# A minibinder against a Deinococcus GIY-YIG nuclease family protein

The binder covers a mostly helical surface of its target, a GIY-YIG nuclease family protein from Deinococcus. Leucine, alanine and methionine side chains form a nonpolar patch there, bordered by arginines and acidic residues. The 79-residue binder meets this surface with two helices and the loop that connects them.

Target sequence: MNAESGAQQKRVLFDTWMEAHRDFSAPLAMAGEPVDRRRFLARVASLTGQQRDDDYVYLLLERRPSEETPAYIGRAASPMRRWMEHLSGLASGTGDYLRWRTRLLREGHDTTRFDLELLVVGATHFLFPPLPGLPVTTEAVEDQLSNLAANAYPLRLLSHKSEGR

Starting binder sequence: MTAKERQLKEWRAELRRLYDKGWAILDRMIANGDSPAQNTADTHGDKVDPKASPDLREVVETVDKFDKLWKKVHALEAQ

A model of the two together, with the target as the first chain:
């Protein structure tokens, strides 16, 4: 019997969860364009208004013609407020957001390197846990997705080293 | 125009005002060299740092009002 490829199996699990929740999408930017914050945040508000949950997981994806890879995973009670904060941080590039600017924006520009998309999924709208048999709370789902993404897509996640994954 | 339609119109106008206010504050902070997101990069986003500027607290309050009102708008639209 073939031994399991741990990274490949984790990639299948991560991608399966991502595809199952694709409808909860807010496009952030097209490659080579600046972020249209009004359009993006109007879509985020629409997603949270439709779902009406008290807590959400979000997943920032880099899109290329042949693949989608995670850039950042988090949770928030108000995705609207959190993403206004993230966008202001991206614009300023201070603190943790210097790494965000370096990764997501073209050098010397305010335009993005890739298409960027945000999934925003509320606590009552998780179709299944990312890891079979585990809890579906927002904290648990965020942890499961972060662990899967770190193994399936090494070195792709934006993270602060002192905080781990 | 029905009462529902009038209510939605009033609430949507308020949503636009709250959104514009929140961004006006954030844009001013950025122009002044302040980074409001610096204090919240690694948080769940539910709490404001007590040492955050008064402007950051006002942004949080403004967006909280927006979120609460938006939930009301969406609920009414779904009826």
């Amino acid at each position: 019997m073939n031994a399991e490829s741990g990274a490949q199996q984790k990639r299948v699990l991560f991608d399966t969860w991502m595809e199952a929740h694709r409808d909860f999408s807010a496009p952030l930017a097209m490659a080579g364009e600046p972020v249209d914050r009004r359009r993006f945040l109007a879509r985020v508000a629409s997603l949270t208004g439709q779902q009406r949950d008290d807590d959400y997981v979000y997943l920032l994806l880099e899109r290329r013609p042949s693949e989608e890879t995670p850039a950042y995973i988090g949770r928030a009670a108000s995705p609207m407020r959190r993403w206004m904060e993230h966008l202001s941080g991206l614009a300023s590039g201070t603190g943790d957001y210097l790494r965000w600017r370096t990764r997501l924006l073209r050098e010397g520009h305010d335009t993005t390197r890739f298409d960027l998309e945000l999934l925003v999924v509320g606590a009552t709208h998780f179709l299944f846990p990312p890891l079979p048999g585990l809890p579906v709370t927002t904290e648990a789902v965020e942890d499961q997705l972060s662990n899967l993404a770190a193994n399936a897509y090494p070195l792709r996640l934006l993270s602060h080293k002192s905080e781990g994954r | 125009m029905t009462a529902k339609e009038r209510q939605l119109k009033e609430w949507r106008a308020e949503l636009r005002r709250l959104y514009d206010k929140g961004w006006a504050i954030l844009d001013r902070m950025i122009a002044n060299g302040d980074s409001p997101a610096q204090n919240t990069a690694d948080t769940h986003g539910d709490k404001v740092d007590p040492k955050a500027s008064p402007d950051l607290r006002e942004v949080v309050e403004t967006v909280d009002k927006f979120d609460k009102l938006w939930k009301k708008v969406h609920a009414l639209e779904a009826q």

Every complex described here is a model, and every binding outcome is predicted from those models rather than measured. Each variant makes one replacement in the binder and is compared with the current lead, the best design up to that point.

## The second helix

The variant p.Val59Phe ranks far better than the starting design. Binder Val59 has no steady contact with the target, whereas phenylalanine rests against target Arg81, Met84 and Glu85. The larger ring probably fills space that valine cannot reach, meeting the methionine and the nonpolar stems of the charged residues. Binder Trp70 loses its contact with target Gly49. This variant becomes the current lead.

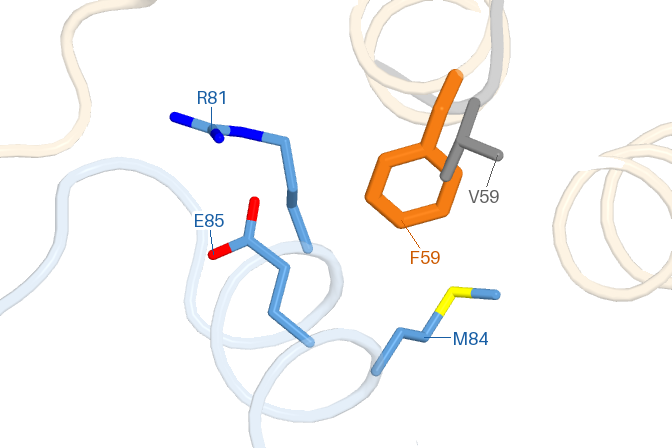
The p.Val59Phe replacement, with the old side chain in gray, the new one in orange, and target Arg81, Met84 and Glu85 in blue. Here and below, any dashes link polar atoms that lie close in one sampled model; only those that persist from model to model count as bonds in the text.

Farther along the helix, p.Trp70Asn ranks far better than the current lead. Tryptophan lies against target Ala45 and Ser46 and hydrogen-bonds to the Ala45 backbone. Asparagine gives up Ser46 but keeps the Ala45 interactions. Elsewhere, binder Lys71 reaches target Arg52, and binder Thr40 gains backbone hydrogen bonds to target Tyr72 and Arg82, while binder Ala41 loses its bond to that arginine. A smaller hydrogen-bond donor may let the binder settle more comfortably. Asn70 is carried forward.

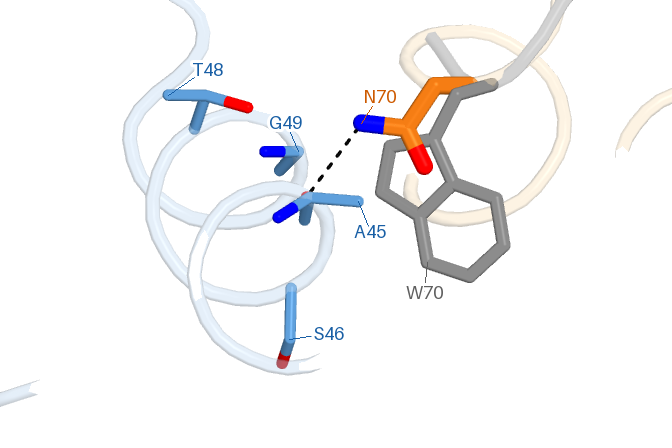
The p.Trp70Asn replacement beside target Ala45, Ser46, Thr48 and Gly49.

## The connecting loop

With p.Asp42Leu, the ranking is about the same. Aspartate only grazes target Arg82, and leucine finds no steady partner for its nonpolar side chain. Binder Thr40 loses its backbone bonds to target Tyr72 and Arg82 at no evident cost. The current lead keeps Asp42.

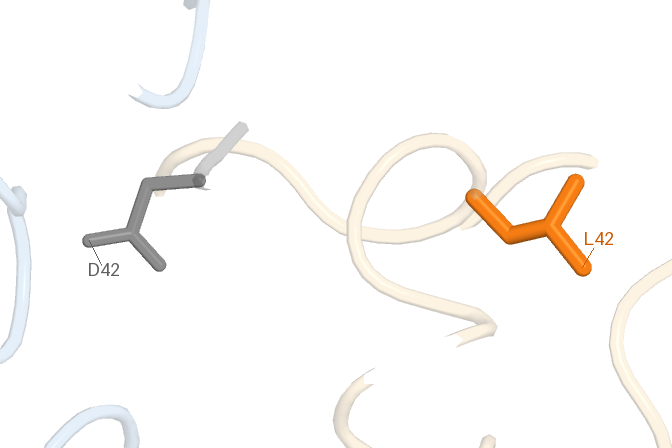
The p.Asp42Leu replacement, with the old binder laid onto the new pose and no target residue near enough to draw.

The variant p.Thr40Val ranks level with the current lead. Threonine touches target Asp96, Tyr97 and Trp100, and its hydroxyl bonds to Asp96. Valine, similar in shape, loses the hydroxyl bond but keeps that packing and extends it to target Tyr72. Backbone bonds to target Tyr72, Arg82 and Asp96 persist. The hydroxyl seems dispensable, but Thr40 stays.

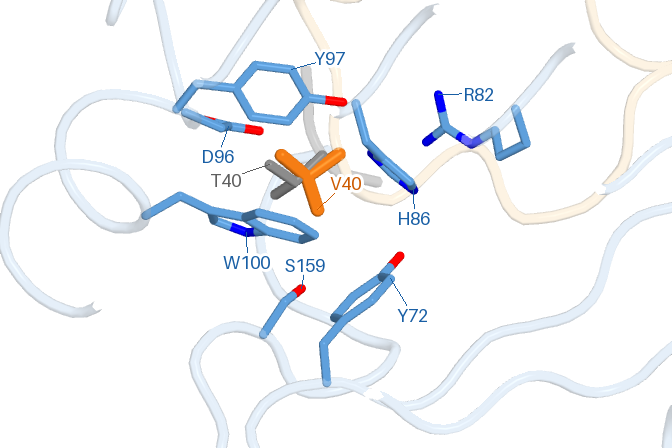
The p.Thr40Val replacement among target residues including Tyr72, Arg82, Asp96, Tyr97 and Trp100.

Making p.His44Asn leaves the ranking essentially unchanged. Both side chains lie against target Arg75, so this contact apparently needs no ring. His44 is retained.

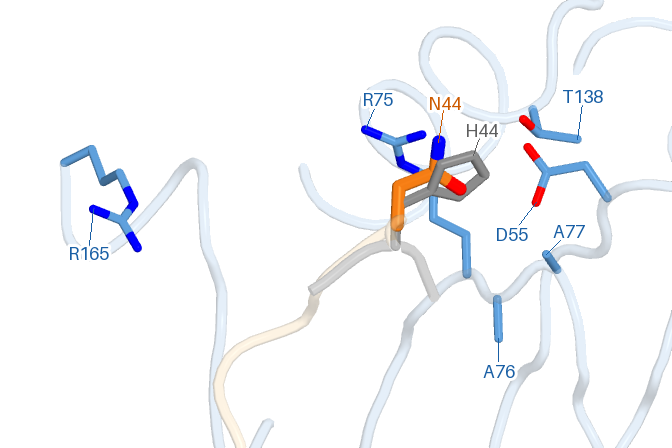
The p.His44Asn replacement near target Asp55, Arg75, Ala76 and Ala77.

## Helix and loop around the target's methionine-bearing helix

In the second helix, p.Phe66Val ranks worse. Phenylalanine spans target Ala45 and Met80, while the shorter valine only brushes Met80. Binder Trp23 gains contact with target Leu87, and binder Thr40 loses its backbone bond to target Arg82. That bond also disappears with p.Asp42Leu without penalty, so lost nonpolar packing is the likelier cause. Phe66 stays.

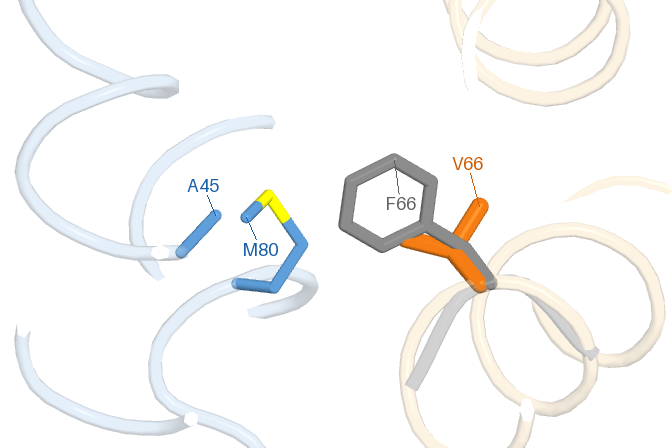
The p.Phe66Val replacement facing target Ala45 and Met80.

Back in the loop, p.Thr40Trp ranks about the same. The bulky ring meets target Glu85, giving up threonine's interactions with target Tyr72, Arg82, Asp96, Tyr97 and Trp100. The contacts do not explain why so large a change matters so little. The current lead stands.

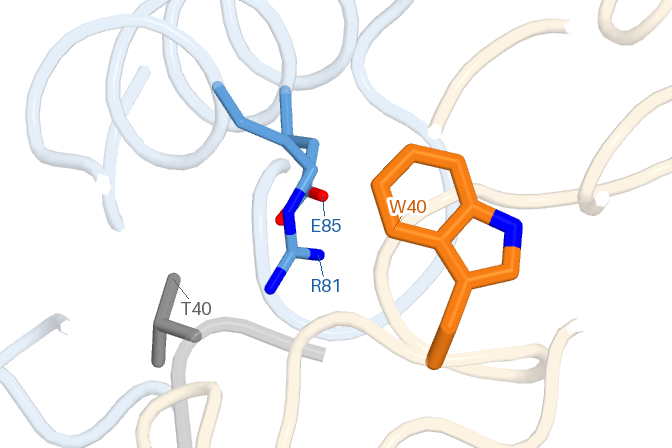
The p.Thr40Trp replacement near target Arg81 and Glu85, with the old binder laid onto the new pose.

Near the start of the second helix, p.Leu56Tyr ranks better. Leucine makes no lasting target contact, whereas tyrosine hydrogen-bonds to target Arg81 and Glu85. Its hydroxyl can both accept and donate, which suits oppositely charged neighbors. The pose also shifts: binder Pro36 meets target Glu85, and binder His44 gains a backbone bond to target Arg82. Meanwhile, binder Ala37 leaves target Tyr97, and binder Thr40 loses its backbone bonds to target Tyr72 and Arg82. The gain may reflect the tyrosine's bonds, the new pose or both. Tyr56 joins the current lead.

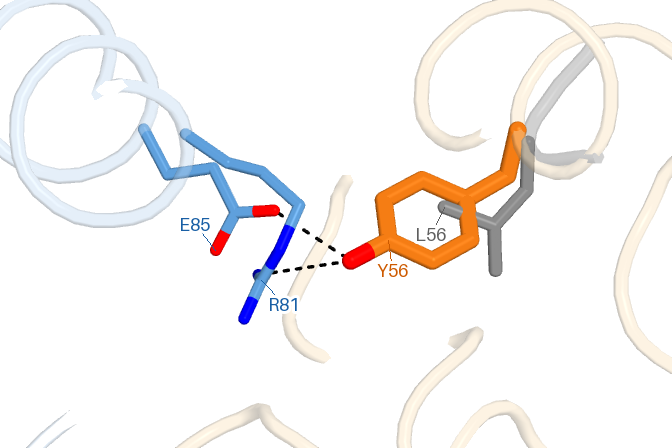
The p.Leu56Tyr replacement beside target Arg81 and Glu85.

## The first helix and the loop at the polar rim

In the first helix, p.Arg16Asp makes little difference to the ranking. Binder Arg16 sits near the like charge of target Arg38. Reversing the charge should remove any repulsion, but the short aspartate hardly reaches that arginine, which may be why no benefit appears. Arg16 remains.

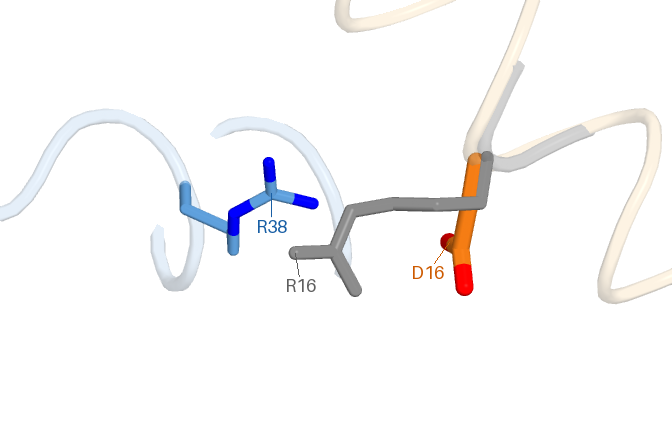
The p.Arg16Asp replacement opposite target Arg38.

The loop variant p.Thr43Asp ranks alongside the current lead. Threonine rests against target Ser162, while aspartate makes only glancing contact with target Arg82 and Arg165, forming no salt bridge despite its complementary charge. Binder Tyr56 also loses its bond to target Arg81. The replacement is not kept.

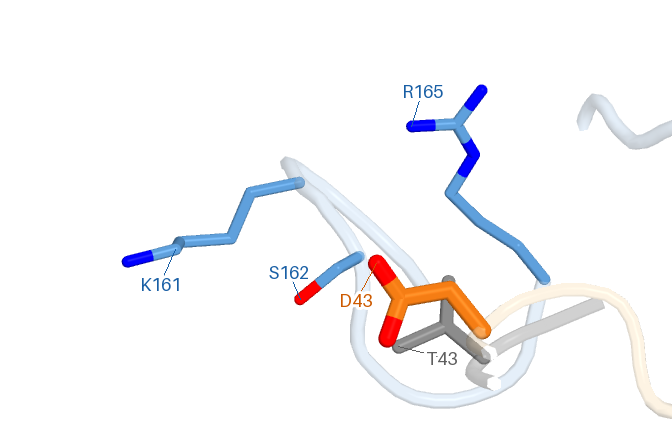
The p.Thr43Asp replacement near target Lys161, Ser162 and Arg165.

At the same position, p.Thr43Tyr ranks neither better nor worse. Contact moves from target Ser162 to target His160, plausibly an even trade at the edge of the interface. Thr43 stays.

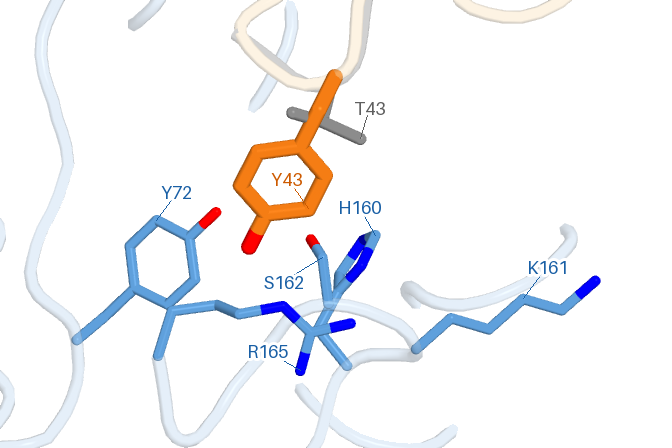
The p.Thr43Tyr replacement with target residues including His160, Lys161 and Ser162.

After p.His44Tyr, the ranking holds steady. Tyrosine preserves histidine's contact with target Arg75 and the backbone bond to target Arg82, and adds a hydrogen bond to target Glu142. The new bond may merely repay the cost of displacing water. The current lead keeps His44.

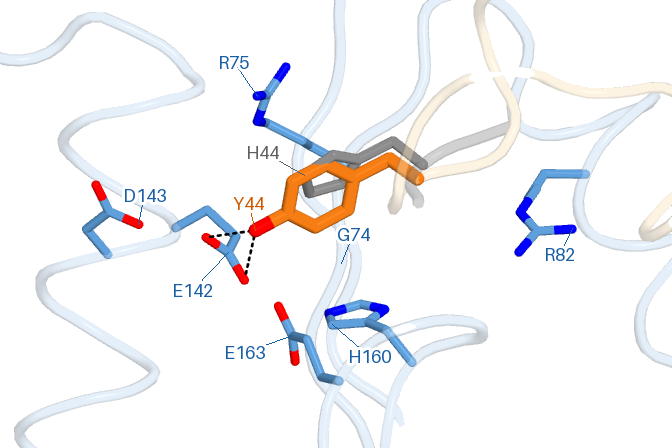
The p.His44Tyr replacement with target residues including Arg75, Arg82 and Glu142.

## Along both binder helices

Toward the end of the second helix, p.Lys71Leu ranks about the same. Lysine lies against target Arg52 and forms a salt bridge with target Asp54. Leucine keeps the Arg52 contact and adds a backbone bond to it, but cannot make the bridge. Binder Tyr56 loses its bond to target Arg81. Neither lost interaction appears essential, though Lys71 is retained.

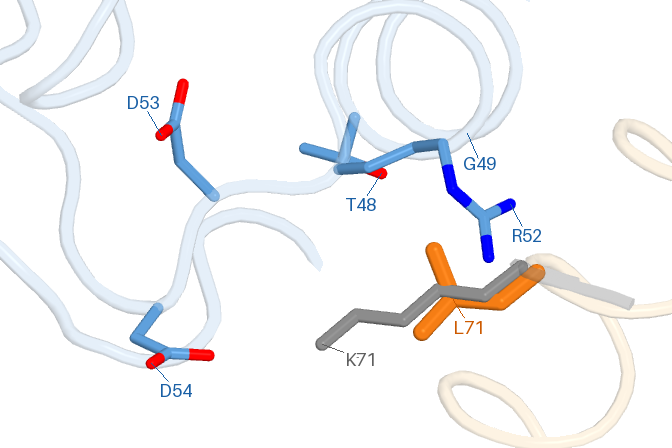
The p.Lys71Leu replacement near target Arg52, Asp53 and Asp54.

The variant p.Phe66Tyr ranks on a par with the current lead. Tyrosine covers target Ala45 and Met80 just as phenylalanine does. Set beside the valine result, this suggests that the ring's reach matters and an added hydroxyl is tolerated. Phe66 remains.

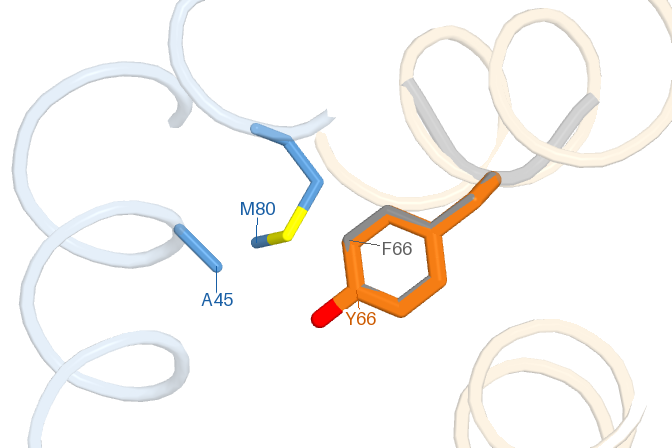
The p.Phe66Tyr replacement facing target Ala45 and Met80.

With p.Lys71Arg, the ranking scarcely moves. Arginine keeps lysine's contact with target Arg52 and its salt bridge with target Asp54, adding hydrogen bonds to the backbone of target Arg52 and Asp53. As with leucine, the polar details here seem to count for little. Lys71 stays.

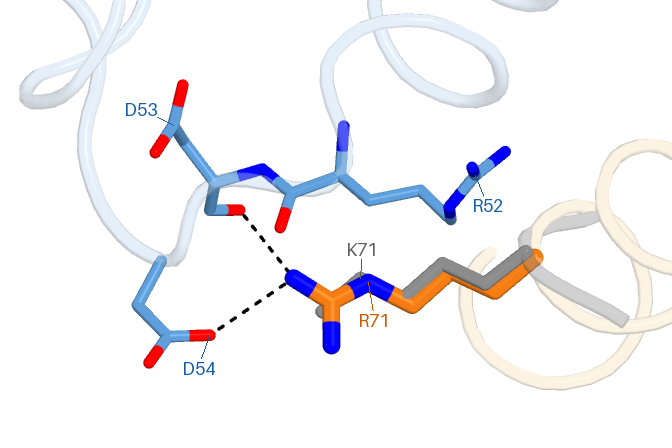
The p.Lys71Arg replacement beside target Arg52, Asp53 and Asp54.

In the first helix, p.Tyr19Asn ranks much like the current lead. Tyrosine leans on target Arg38 and Leu41, whereas the small, polar asparagine only skims target Met84. The contacts do not reveal why this lost packing carries no penalty. Tyr19 is kept.

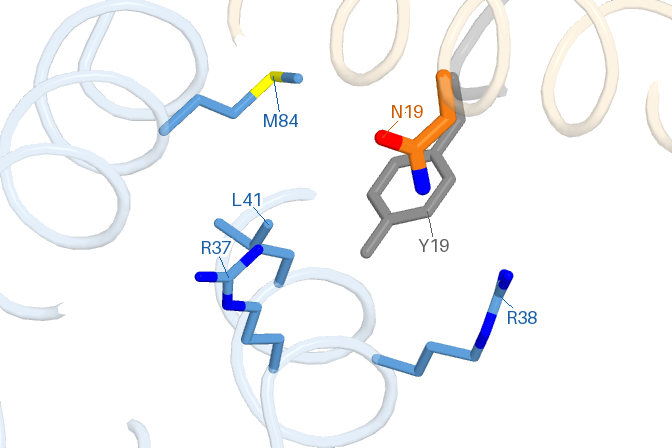
The p.Tyr19Asn replacement among target Arg37, Arg38, Leu41 and Met84.

In the second helix, p.His74Met leaves the ranking about where it is. Histidine touches target Ser46 and Gly49, and the flexible methionine touches target Gly49 and Gln50. Binder Tyr56 gains packing against target Glu85, while binder Lys71 loses target Arg52 and Asp54. These changes may balance, or each may matter little. His74 remains.

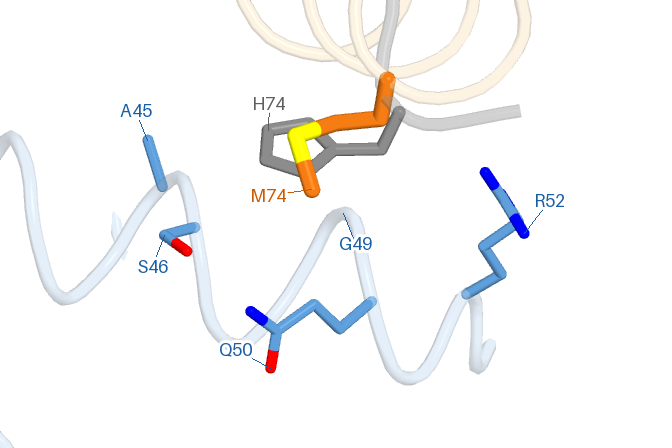
The p.His74Met replacement near target Ser46, Gly49 and Gln50.

## The whole interface

The best design overall combines p.Leu56Tyr, p.Val59Phe and p.Trp70Asn. It ranks far better than the start, and its interface is predicted with confidence.

Final binder sequence: MTAKERQLKEWRAELRRLYDKGWAILDRMIANGDSPAQNTADTHGDKVDPKASPDYREFVETVDKFDKLNKKVHALEAQ

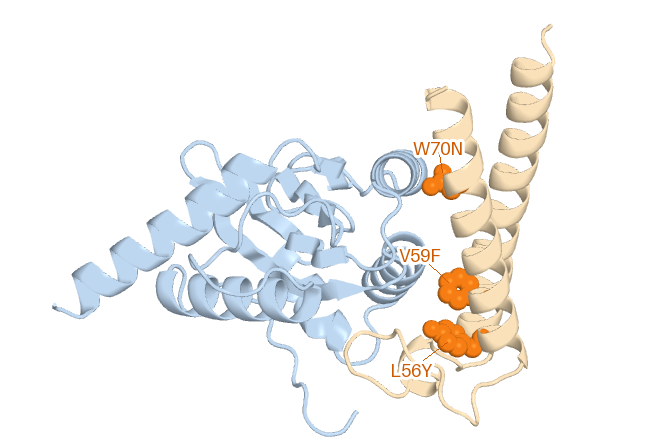
The final complex, with the target in pale blue, the binder in pale orange, and the changed side chains Tyr56, Phe59 and Asn70 as orange spheres.

The predictions favor a binder anchored by its second helix. They prefer aromatic rings at binder position 59, against target Arg81, Met84 and Glu85, and at position 66, where phenylalanine or tyrosine covers target Ala45 and Met80. Position 56 suits a long side chain with a polar tip, such as tyrosine, near target Arg81 and Glu85. Position 70 suits a compact donor, such as asparagine, for the backbone of target Ala45.

In the final model, binder Trp23, Leu26 and Val63 also cover the nonpolar patch, binder Asp20 and Asp46 pair with target Arg38 and Arg81 respectively, and binder Asp67 bonds to target Ser78, although no variant tests these positions. Binder positions 16, 19, 40, 42, 43, 44, 71 and 74 tolerate the replacements tried, and extra hydrogen bonds there bring no clear predicted gain. What the predictions advise against is a side chain too short to engage the target, such as valine at 59 or 66 or leucine at 56, and the bulk of tryptophan at 70.